# Reading a Two-Helix Interface: A Minibinder on a TetR Family Regulator

The target is a TetR family transcriptional regulator from Bacteria; the sequence shown may be one domain of it.

Target sequence: MSAKDKRRRILDAAVQVFSRNGFFNSKVAHVAREAGVADGTIYLYFKNKEDLLIQVFIDTMETALSKQQAALEGITDPVEKLQSFIHVHFDVVKATPNLAEVLTVELRQSSKFMRGSDLRLFGQYLGVIARIIEEGQEIGVFSRLVNPRTGARAVFGALDELQLEWATSDPAQPVSEVCGNLVELLLNGLRAR

Starting binder: GDDDDARRAQARGFAALLRGMRALMLLRRLRAADDSEETERRKETALSLISYFLSQYVSIMNS

This is the structural model for those sequences.
């Protein structure tokens, strides 16, 4: 069995073990058993349990980004792609408003210039939005006066602020109305015509 | 239709991972900070959030 095959088996096992038991209740021995490898084999590939969690998450995120990009290719209209992206952004946040607040505040203050693979993942995420903007510019439905990377950051910033407002206060509006308002602003601006 | 349901599930799973990514970025910043009790508690929260959103992704993709 190659080193790449063993590493893959350990990552797949860790996903299952951490999902099932939670990170703090999981042991490296549980992951090794799930993967069908000796306990010591884990430490040939991963420094410790925290490193294993981080590497599993990075791998899962990279796979999910590829799948998200592929799914968006099933939508031919860049306007519809943008709407779909915005709606999904709010679907997950409702369960734990206090946790969303912590993440939003801390990441806003720290995130853009972290070193290593974290910065790369955030750039890849922004790239999804930037590509939607580029596609609309190519067919003439989005303004060419907007730099796609700048536009992507603006879309992210708007989503980030609206999620924080939604998460930290008694919402005056349902999530669907907040999403609709943002879509209206981004597509049509503030001008009445 | 079935294609729309699958697309929504994939988008929801991806959104869950975006929250975990923010927790990972927070964790890395906290590792570069001081060793105070508050910082250690926040590191543990970030690890819990990474694991929680990973679990949410798995649940969404398996449903």
């Amino acid at each position: 069995m190659s080193a790449k095959d063993k590493r893959r088996r350990i990552l797949d096992a860790a996903v299952q073990v951490f999902s099932r038991n939670g990170f703090f209740n999981s042991k490296v021995a549980h992951v090794a058993r799930e993967a069908g490898v000796a306990d010591g084999t884990i430490y040939l590939y991963f420094k410790n349990k925290e490193d294993l969690l981080i590497q599993v998450f990075i791998d899962t995120m990279e796979t999910a980004l590829s799948k998200q990009q592929a799914a968006l290719e099933g939508i031919t209209d860049p306007v519809e792609k943008l709407q779909s992206f915005i709606h999904v952004h709010f679907d997950v946040v409702k369960a734990t408003p206090n946790l969303a607040e912590v993440l939003t505040v801390e990441l806003r203050q720290s995130s853009k210039f972290m070193r290593g693979s974290d910065l790369r993942l955030f750039g890849q995420y922004l790239g999804v939005i930037a590509r939607i903007i580029e596609e609309g510019q190519e067919i003439g439905v989005f303004s060419r006066l907007v730099n796609p990377r700048t536009g992507a950051r603006a879309v992210f910033g708007a989503l980030d602020e609206l999620q924080l407002e939604w998460a930290t206060s008694d919402p005056a509006q349902p999530v669907s109305e907040v999403c609709g308002n943002l879509v209206e602003l981004l597509l049509n601006g503030l001008r009445a015509r | 239709g079935d294609d729309d349901d699958a697309r929504r599930a994939q988008a929801r799973g991806f959104a869950a991972l975006l929250r975990g990514m923010r927790a990972l970025m927070l964790l890395r910043r906290l590792r570069a900070a001081d060793d105070s009790e508050e910082t250690e508690r926040r590191k543990e929260t970030a690890l819990s959030l990474i694991s929680y959103f990973l679990s949410q992704y798995v649940s969404i993709m398996n449903s």

Every structure and outcome below is a structure model's prediction, and none has been tested by experiment.

## Helix 1 beside M61 and Y125

The first variant makes one replacement in the binder's helix 1, L18->M. In the starting design, L18 rests against target residues M61 and Y125.

The modelled interaction gets stronger, and M18 joins the baseline. The new side chain keeps Y125, gives up M61 and reaches F156. Methionine is long, flexible and nonpolar, which probably suits a surface with two aromatic rings. Nearby, binder A15 now meets H89 and L24 meets L119.

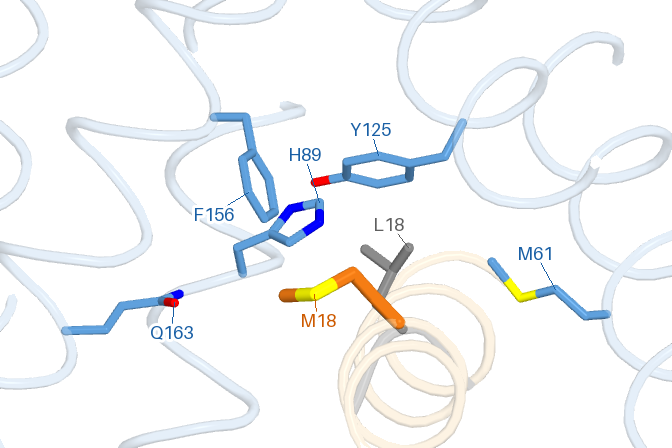
The L18->M replacement, with the old side chain in gray, the new one in orange, and target residues M61, H89, Y125, F156 and Q163 in blue. Here and below, any dashes link polar atoms that lie close in one sampled model; the text follows the consensus of the predictions, so the two can differ.

## The F23–F24 edge and the V88–V92 stretch

The next variant pairs M25->L in helix 1 with L47->F in helix 2. M25 lies against the target's M114, L119 and F122; L47 touches F23, F24 and E50.

The modelled interaction gets much weaker, so the baseline keeps M25 and L47. L25 trades F122 for L107, while F47 trades F24 for I54. Both sites still have nonpolar neighbors, and the contacts don't explain so large a drop. Nor can it be assigned to either replacement.

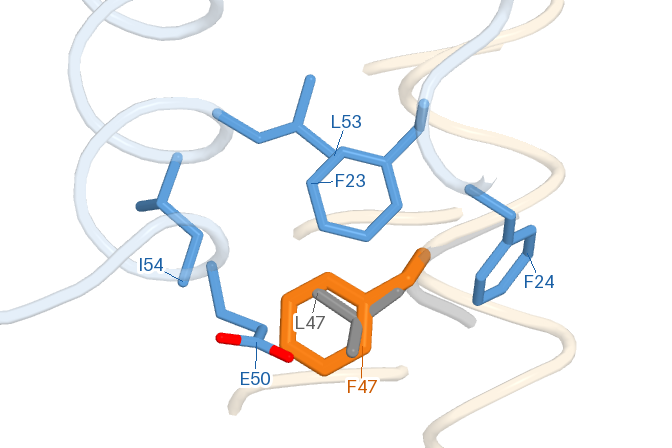
The L47->F replacement, with target residues F23, F24, E50, L53 and I54.

A single replacement follows in helix 1, A15->V. The small A15 sits against V88, H89 and V92 of the target.

This time the modelled interaction weakens, and A15 stays. V15 holds V88 and H89 but loses V92, and contacts made by F14, L24 and L26 of the binder also thin out. Valine's extra bulk may fit poorly in this particular setting.

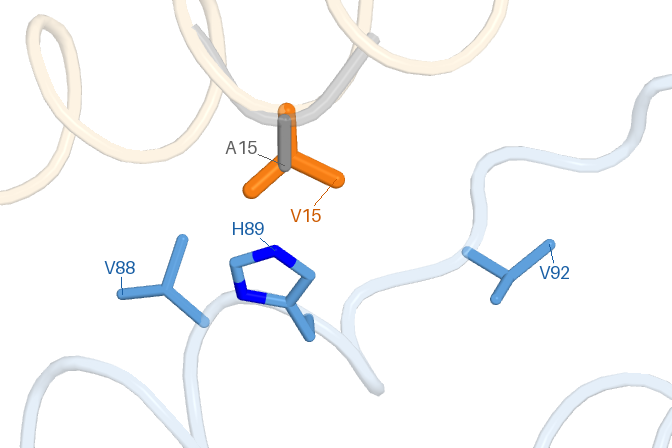
The A15->V replacement, with target residues V88, H89 and V92.

## From D118 to L103 and E106

Two helix 1 positions change together in the next variant: L24->M and R28->I. L24 meets the target's I54, I58 and L119. R28 forms a salt bridge with D118 and also touches L119.

The modelled interaction becomes much weaker, and neither replacement is kept. M24 contacts I54 and F57, whereas I28 only grazes L119. Isoleucine has no charge to pair with D118, which may account for part of the loss; the two changes are not separated.

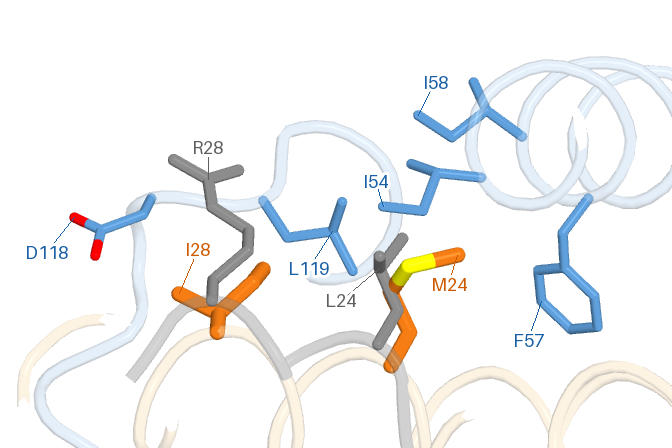
The L24->M and R28->I replacements, with target residues I54, F57, I58, D118 and L119.

Further along the same helix come R19->F and M21->L. R19 lies against the target's L103 and hydrogen-bonds to Q163. M21 contacts F57, L121, F122 and Y125.

With both in place, the modelled interaction gets stronger, and F19 and L21 enter the baseline. F19 gives up Q163 and settles against V92, V93 and L103, while L21 keeps all its partners except Y125. A likely reason is that a large nonpolar ring suits the nonpolar V92, V93 and L103 better than a charged arginine does. Still, the gain belongs to the pair.

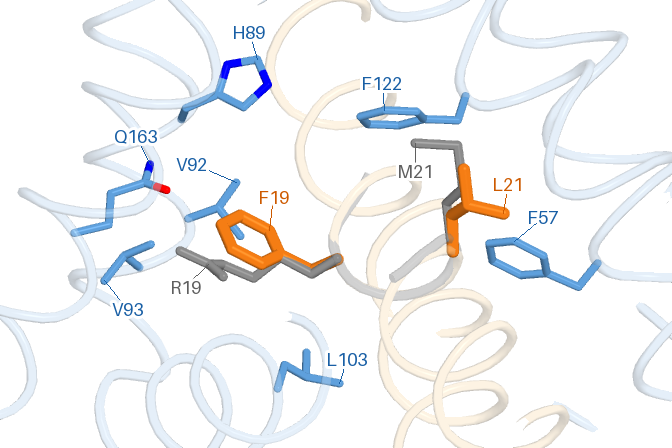
The R19->F and M21->L replacements, with target residues F57, H89, V92, V93, L103, F122 and Q163.

The next variant joins G20->L in helix 1 to R42->Y in helix 2. G20 makes only a slight contact with the target's F57, and R42 forms a salt bridge with E106.

A much weaker modelled interaction results, and the baseline is unchanged. The model no longer settles on a dependable placement of the binder, so new contacts can't be read for L20 or Y42. Losing the positive charge opposite E106 may contribute, though the larger side chain at position 20 could matter as well.

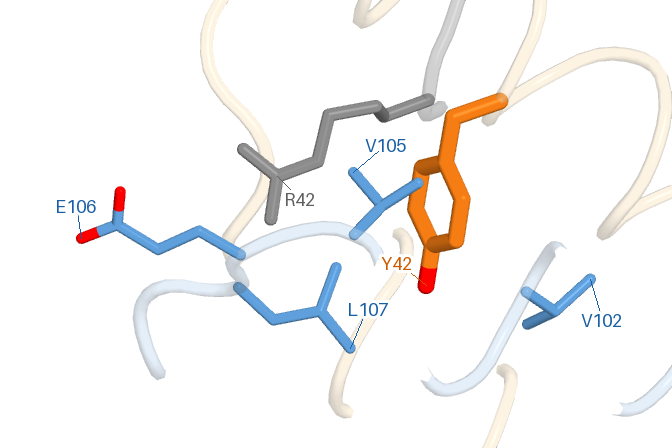
The R42->Y replacement, with target residues V102, V105, E106 and L107.

## The surface around F57, L121 and F122

Here F14->M and L21->E are combined, both in helix 1. F14 has a broad set of target neighbors: A64, L65, Q68, Y125 and V128. L21 lies against F57, L121 and F122.

The modelled interaction gets much weaker, leaving F14 and L21 in the baseline. The binder shifts on the target, and neither M14 nor E21 holds a lasting contact. Binder residues R7 and Q10 lose their contacts with I75 and K67 too. A negative charge is probably a poor match for the nonpolar trio around position 21, but the share due to F14->M is unknown.

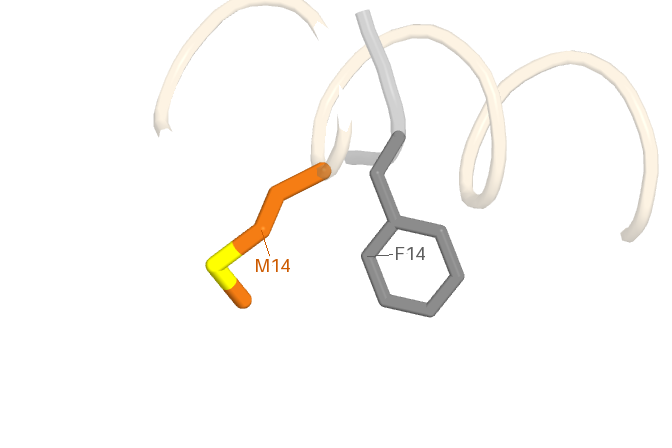
The F14->M replacement, with the old binder laid onto the new pose and no target residue close enough to be drawn.

The same position takes a different side chain in the next variant, L21->Y, alongside R28->Q. L21 still meets F57, L121 and F122; in this baseline R28 only brushes I58 and D118.

The modelled interaction weakens, and both original residues remain. Y21 retains all three nonpolar neighbors, and its side chain adds a hydrogen bond to the backbone of D118. Q28 makes only slight contact with I54 and D118. Elsewhere, M18 loses F156 and S51 loses L53. The contacts at position 21 look no poorer than before, so they leave the decline unexplained.

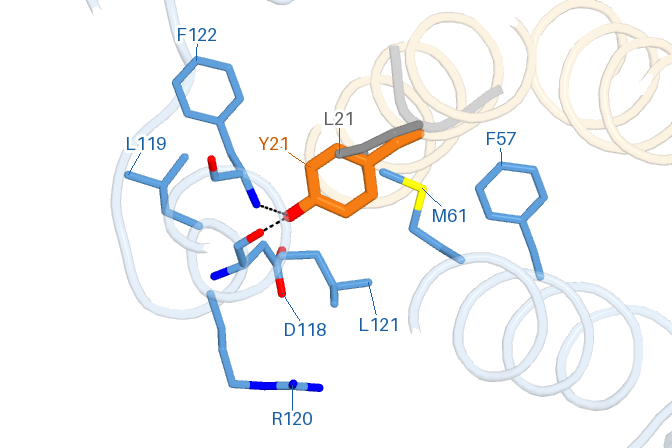
The L21->Y replacement, with target residues F57, M61, D118, L119, R120, L121 and F122.

Position 21 changes again in a variant carrying L21->N and R29->T. L21 has the same three target neighbors, and R29 rests against F113.

Once more the modelled interaction gets weaker, and the baseline stands. N21 keeps F57 but loses L121 and F122, while T29 makes only faint contact with S110 and F113. Asparagine is smaller and more polar than leucine, a likely handicap on this nonpolar surface, although R29->T may also play a part.

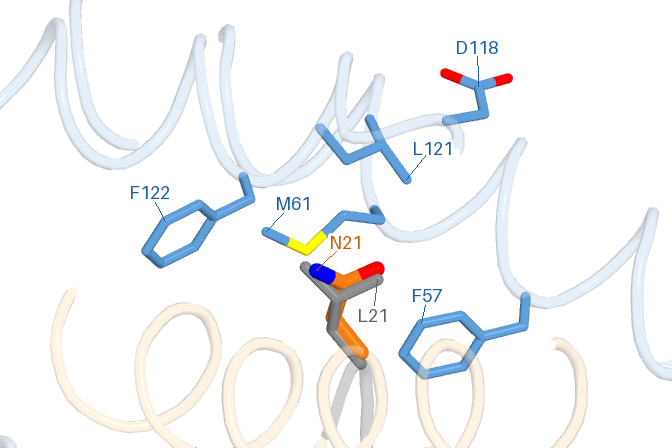
The L21->N replacement, with target residues F57, M61, D118, L121 and F122.

## Partners at D160, E50 and S19

The next variant replaces two helix 1 arginines, R22->H and R31->Y. R22 lies against the target's L107 and F156 and forms a salt bridge with D160. R31 forms another with E50.

The result is a weaker modelled interaction, and both arginines stay. H22 touches L103 and L107 but loses F156 and the salt bridge to D160; Y31 makes a hydrogen bond to E50 in place of its salt bridge. The loss of two charge pairs is a plausible cause, without showing which matters more.

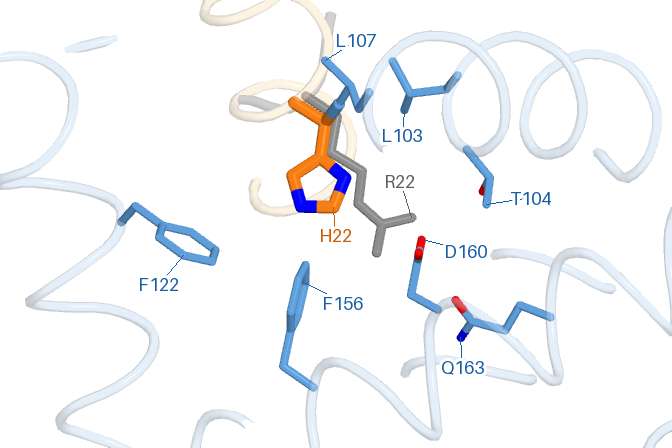
The R22->H replacement, with target residues L103, T104, L107, F122, F156, D160 and Q163.

In helix 2, S55->A is tried alone. The side chain of S55 hydrogen-bonds to the backbone of the target's S19 and also lies against that residue.

The modelled interaction holds about level, so the baseline keeps S55. A55 still rests against S19 but can't make the side-chain hydrogen bond. That bond therefore seems to add little here, or its loss is offset elsewhere.

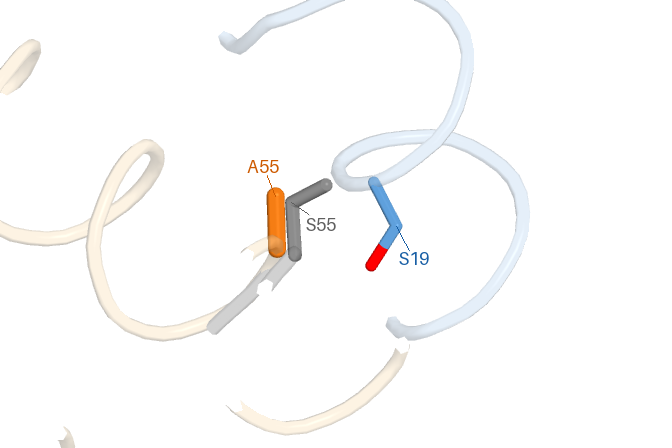
The S55->A replacement, with target residue S19.

Back in helix 1, R31->V is the only replacement. R31 pairs with the target's E50 through a salt bridge.

The modelled interaction gets much weaker, and R31 is retained. No dependable placement emerges for the variant, so V31 has no contacts to interpret. Because nothing else changes, the drop points to R31 itself; valine can't supply the positive charge that E50 would attract.

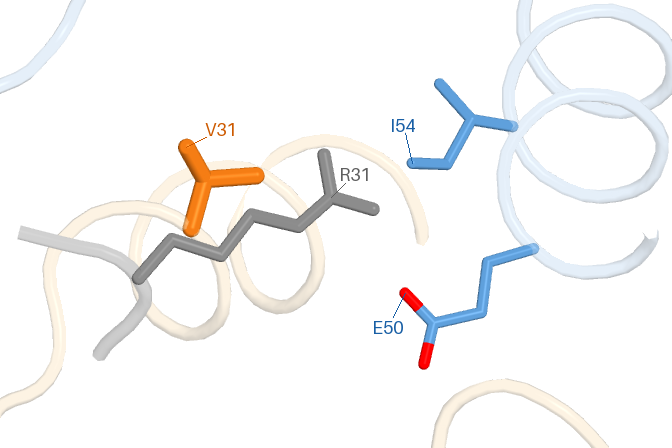
The R31->V replacement, with the variant laid onto the earlier design's pose and target residues E50 and I54.

## Small and nonpolar positions near V92 and L103

The next variant puts A16->L in helix 1 and L49->I in helix 2. A16 meets V92 of the target, and L49 meets L103.

The modelled interaction weakens, and neither replacement is adopted. L16 still touches only V92 despite its size, while I49 keeps L103 and adds L99. Contacts by binder residues Q10, R12 and F14 are reduced. Leucine's added bulk may crowd position 16, though L49->I is not excluded as a cause.

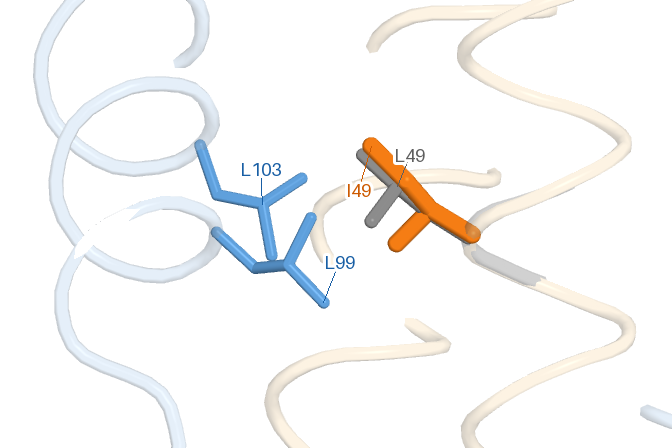
The L49->I replacement, with target residues L99 and L103.

L49->I returns in the next variant, now with A15->D. A15 rests against the target's H89, and L49 again touches L103.

The modelled interaction is about as strong as before, and the baseline remains in place. D15 stays against H89 and hydrogen-bonds to both H89 and Y125; I49 moves from L103 to V102. Aspartate's ability to hydrogen-bond may compensate for its charge here. With this partner, L49->I brings no overall loss.

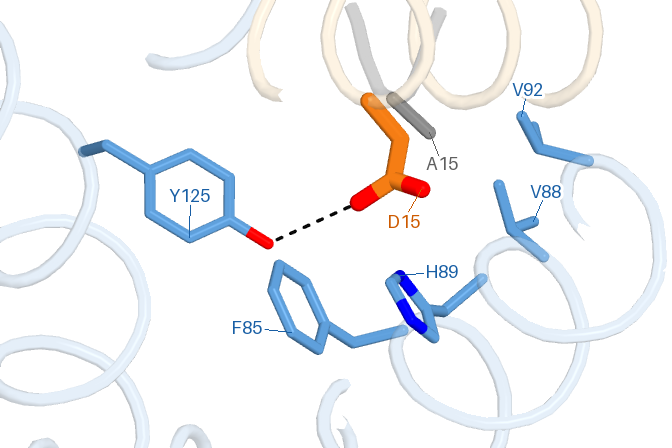
The A15->D replacement, with target residues F85, V88, H89, V92 and Y125.

## The K67–Q68 end of helix 1

Two serines enter helix 1 together through Q10->S and M18->S. The side chain of Q10 hydrogen-bonds to the backbone of the target's K67 and rests against that residue. M18 contacts F122, Y125 and F156.

The modelled interaction is again roughly unchanged, and the baseline keeps Q10 and M18. S10 only skims K67, Q68 and A71, and S18 retains Y125 alone. New contacts appear nearby: F14 meets F85, and the backbones of A11 and R22 hydrogen-bond to Q68 and S110. These may offset what the smaller side chains lose.

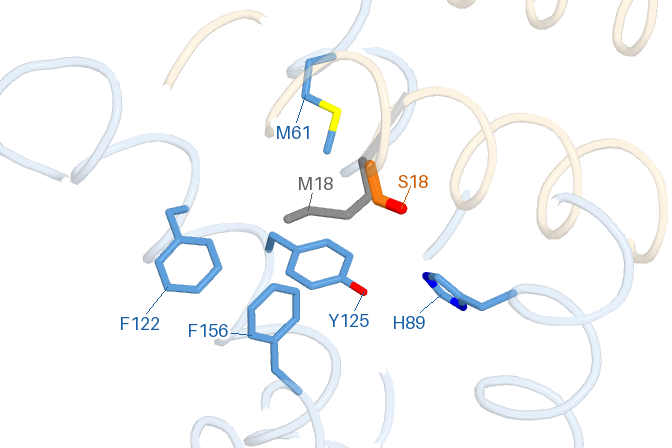
The M18->S replacement, with target residues M61, H89, F122, Y125 and F156.

Q10 changes again, to a nonpolar residue, in a variant with Q10->L and A15->V. Q10 has the K67 contacts just described, and A15 touches H89.

The modelled interaction gets stronger, and L10 and V15 become part of the baseline. L10 lies against K67 and Q68, while V15 meets F85, V88, H89 and V92. The added nonpolar surface at position 15 probably helps. Yet A15->V weakened the modelled interaction when tried alone, before positions 19 and 21 changed, so its value appears to depend on its surroundings, its partner or both.

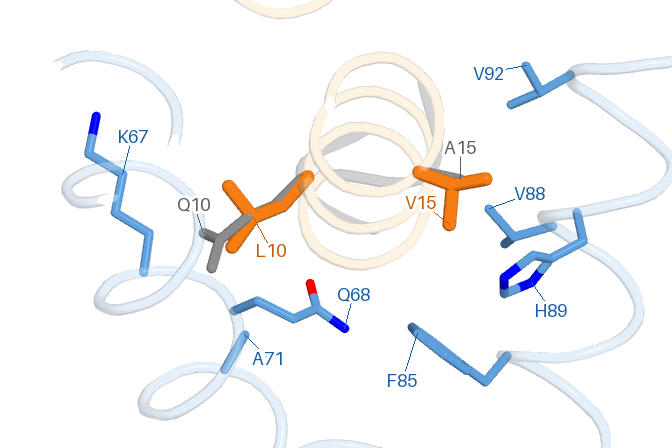
The Q10->L and A15->V replacements, with target residues K67, Q68, A71, F85, V88, H89 and V92.

## Across both helices, from F23 to D160

The next variant combines M18->S with L47->A in helix 2. M18 touches the target's Y125 and F156; L47 touches F23, F24 and E50.

The modelled interaction gets weaker, and the baseline does not change. S18 keeps only Y125, and A47 keeps only F23. Alanine is probably too small to cover the area leucine covers. M18->S came without a net loss alongside Q10->S, which casts some suspicion on L47->A but doesn't isolate it.

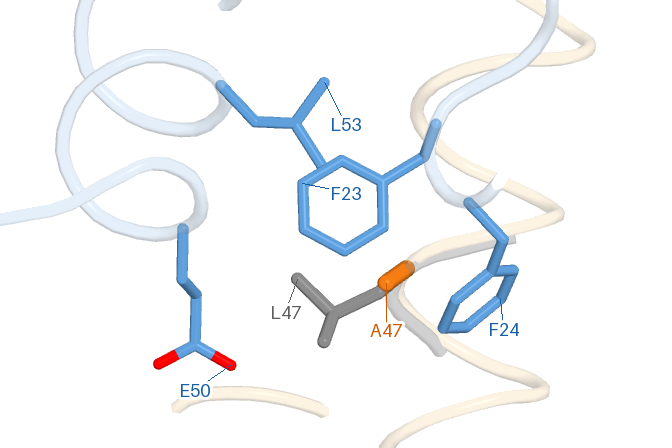
The L47->A replacement, with target residues F23, F24, E50 and L53.

R22->E and L27->A, both in helix 1, come next. R22 contacts L107 and F156 and forms its salt bridge with D160, while L27 rests against I54.

The modelled interaction weakens, and both replacements are set aside. E22 still meets L107 but now places a negative charge near the negative D160, a likely source of repulsion. A27 has no lasting target contact, so its lost nonpolar surface may also count.

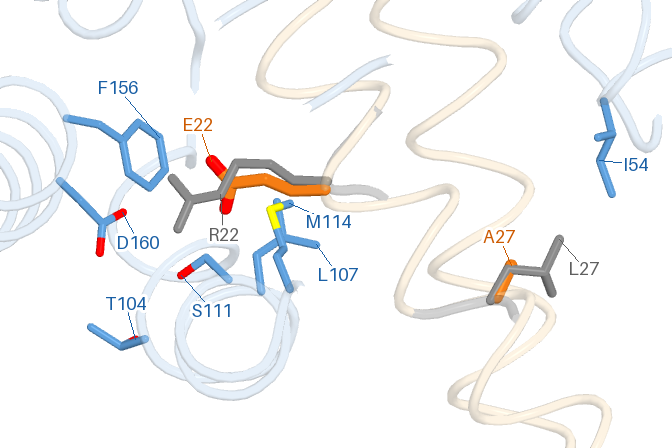
The R22->E and L27->A replacements, with target residues I54, T104, L107, S111, M114, F156 and D160.

## The assembled interface

The best design is the baseline that now stands, carrying Q10->L, A15->V, L18->M, R19->F and M21->L. Its modelled interaction is far stronger than that of the starting design.

Final binder: GDDDDARRALARGFVALMFGLRALMLLRRLRAADDSEETERRKETALSLISYFLSQYVSIMNS

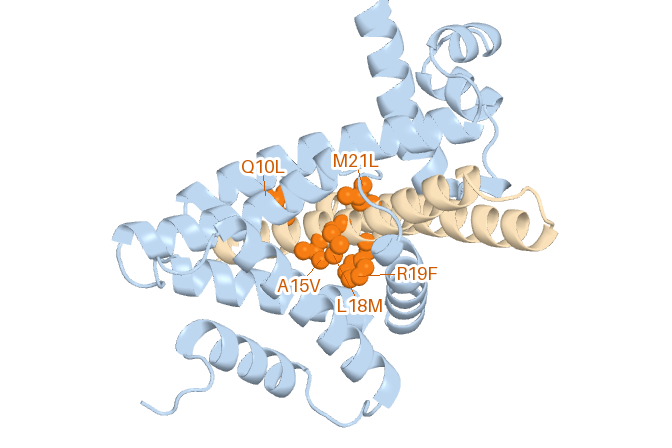
The whole final complex, with the target in pale blue, the binder in pale orange, and side chains that differ from the start as orange spheres.

## What this target wants from a binder

The predictions favor a nonpolar face on helix 1. At position 21, leucine beside F57, L121 and F122 is the safest choice: glutamate, tyrosine and asparagine all accompany weaker predictions, though each came with a second replacement. F19 suits V92, V93 and L103, but its benefit was seen only together with M21->L. F14 has wide nonpolar contact and is best kept, although its one replacement was tested alongside L21->E.

Positive charge belongs opposite the target's acids. R31, facing E50, has the clearest support, because R31->V alone gives a much weaker prediction. R22 near D160 and R42 near E106 follow the same logic, with less certainty because their replacements came in pairs. A negative residue at position 22 is best avoided.

On helix 2, leucine at position 47 is favored against F23 and F24; both phenylalanine and alanine fared worse there, again in pairs. Position 55 is more forgiving, accepting serine or alanine with little predicted difference.

Other sites depend on context. Methionine at position 18 improved on leucine by itself, yet serine there was neutral in one pairing and part of a weaker variant in another. Valine at position 15 is favored with L10 in the later design but not alone in the earlier one, and aspartate there was neutral alongside L49->I. Such positions are best judged again whenever their neighbors change.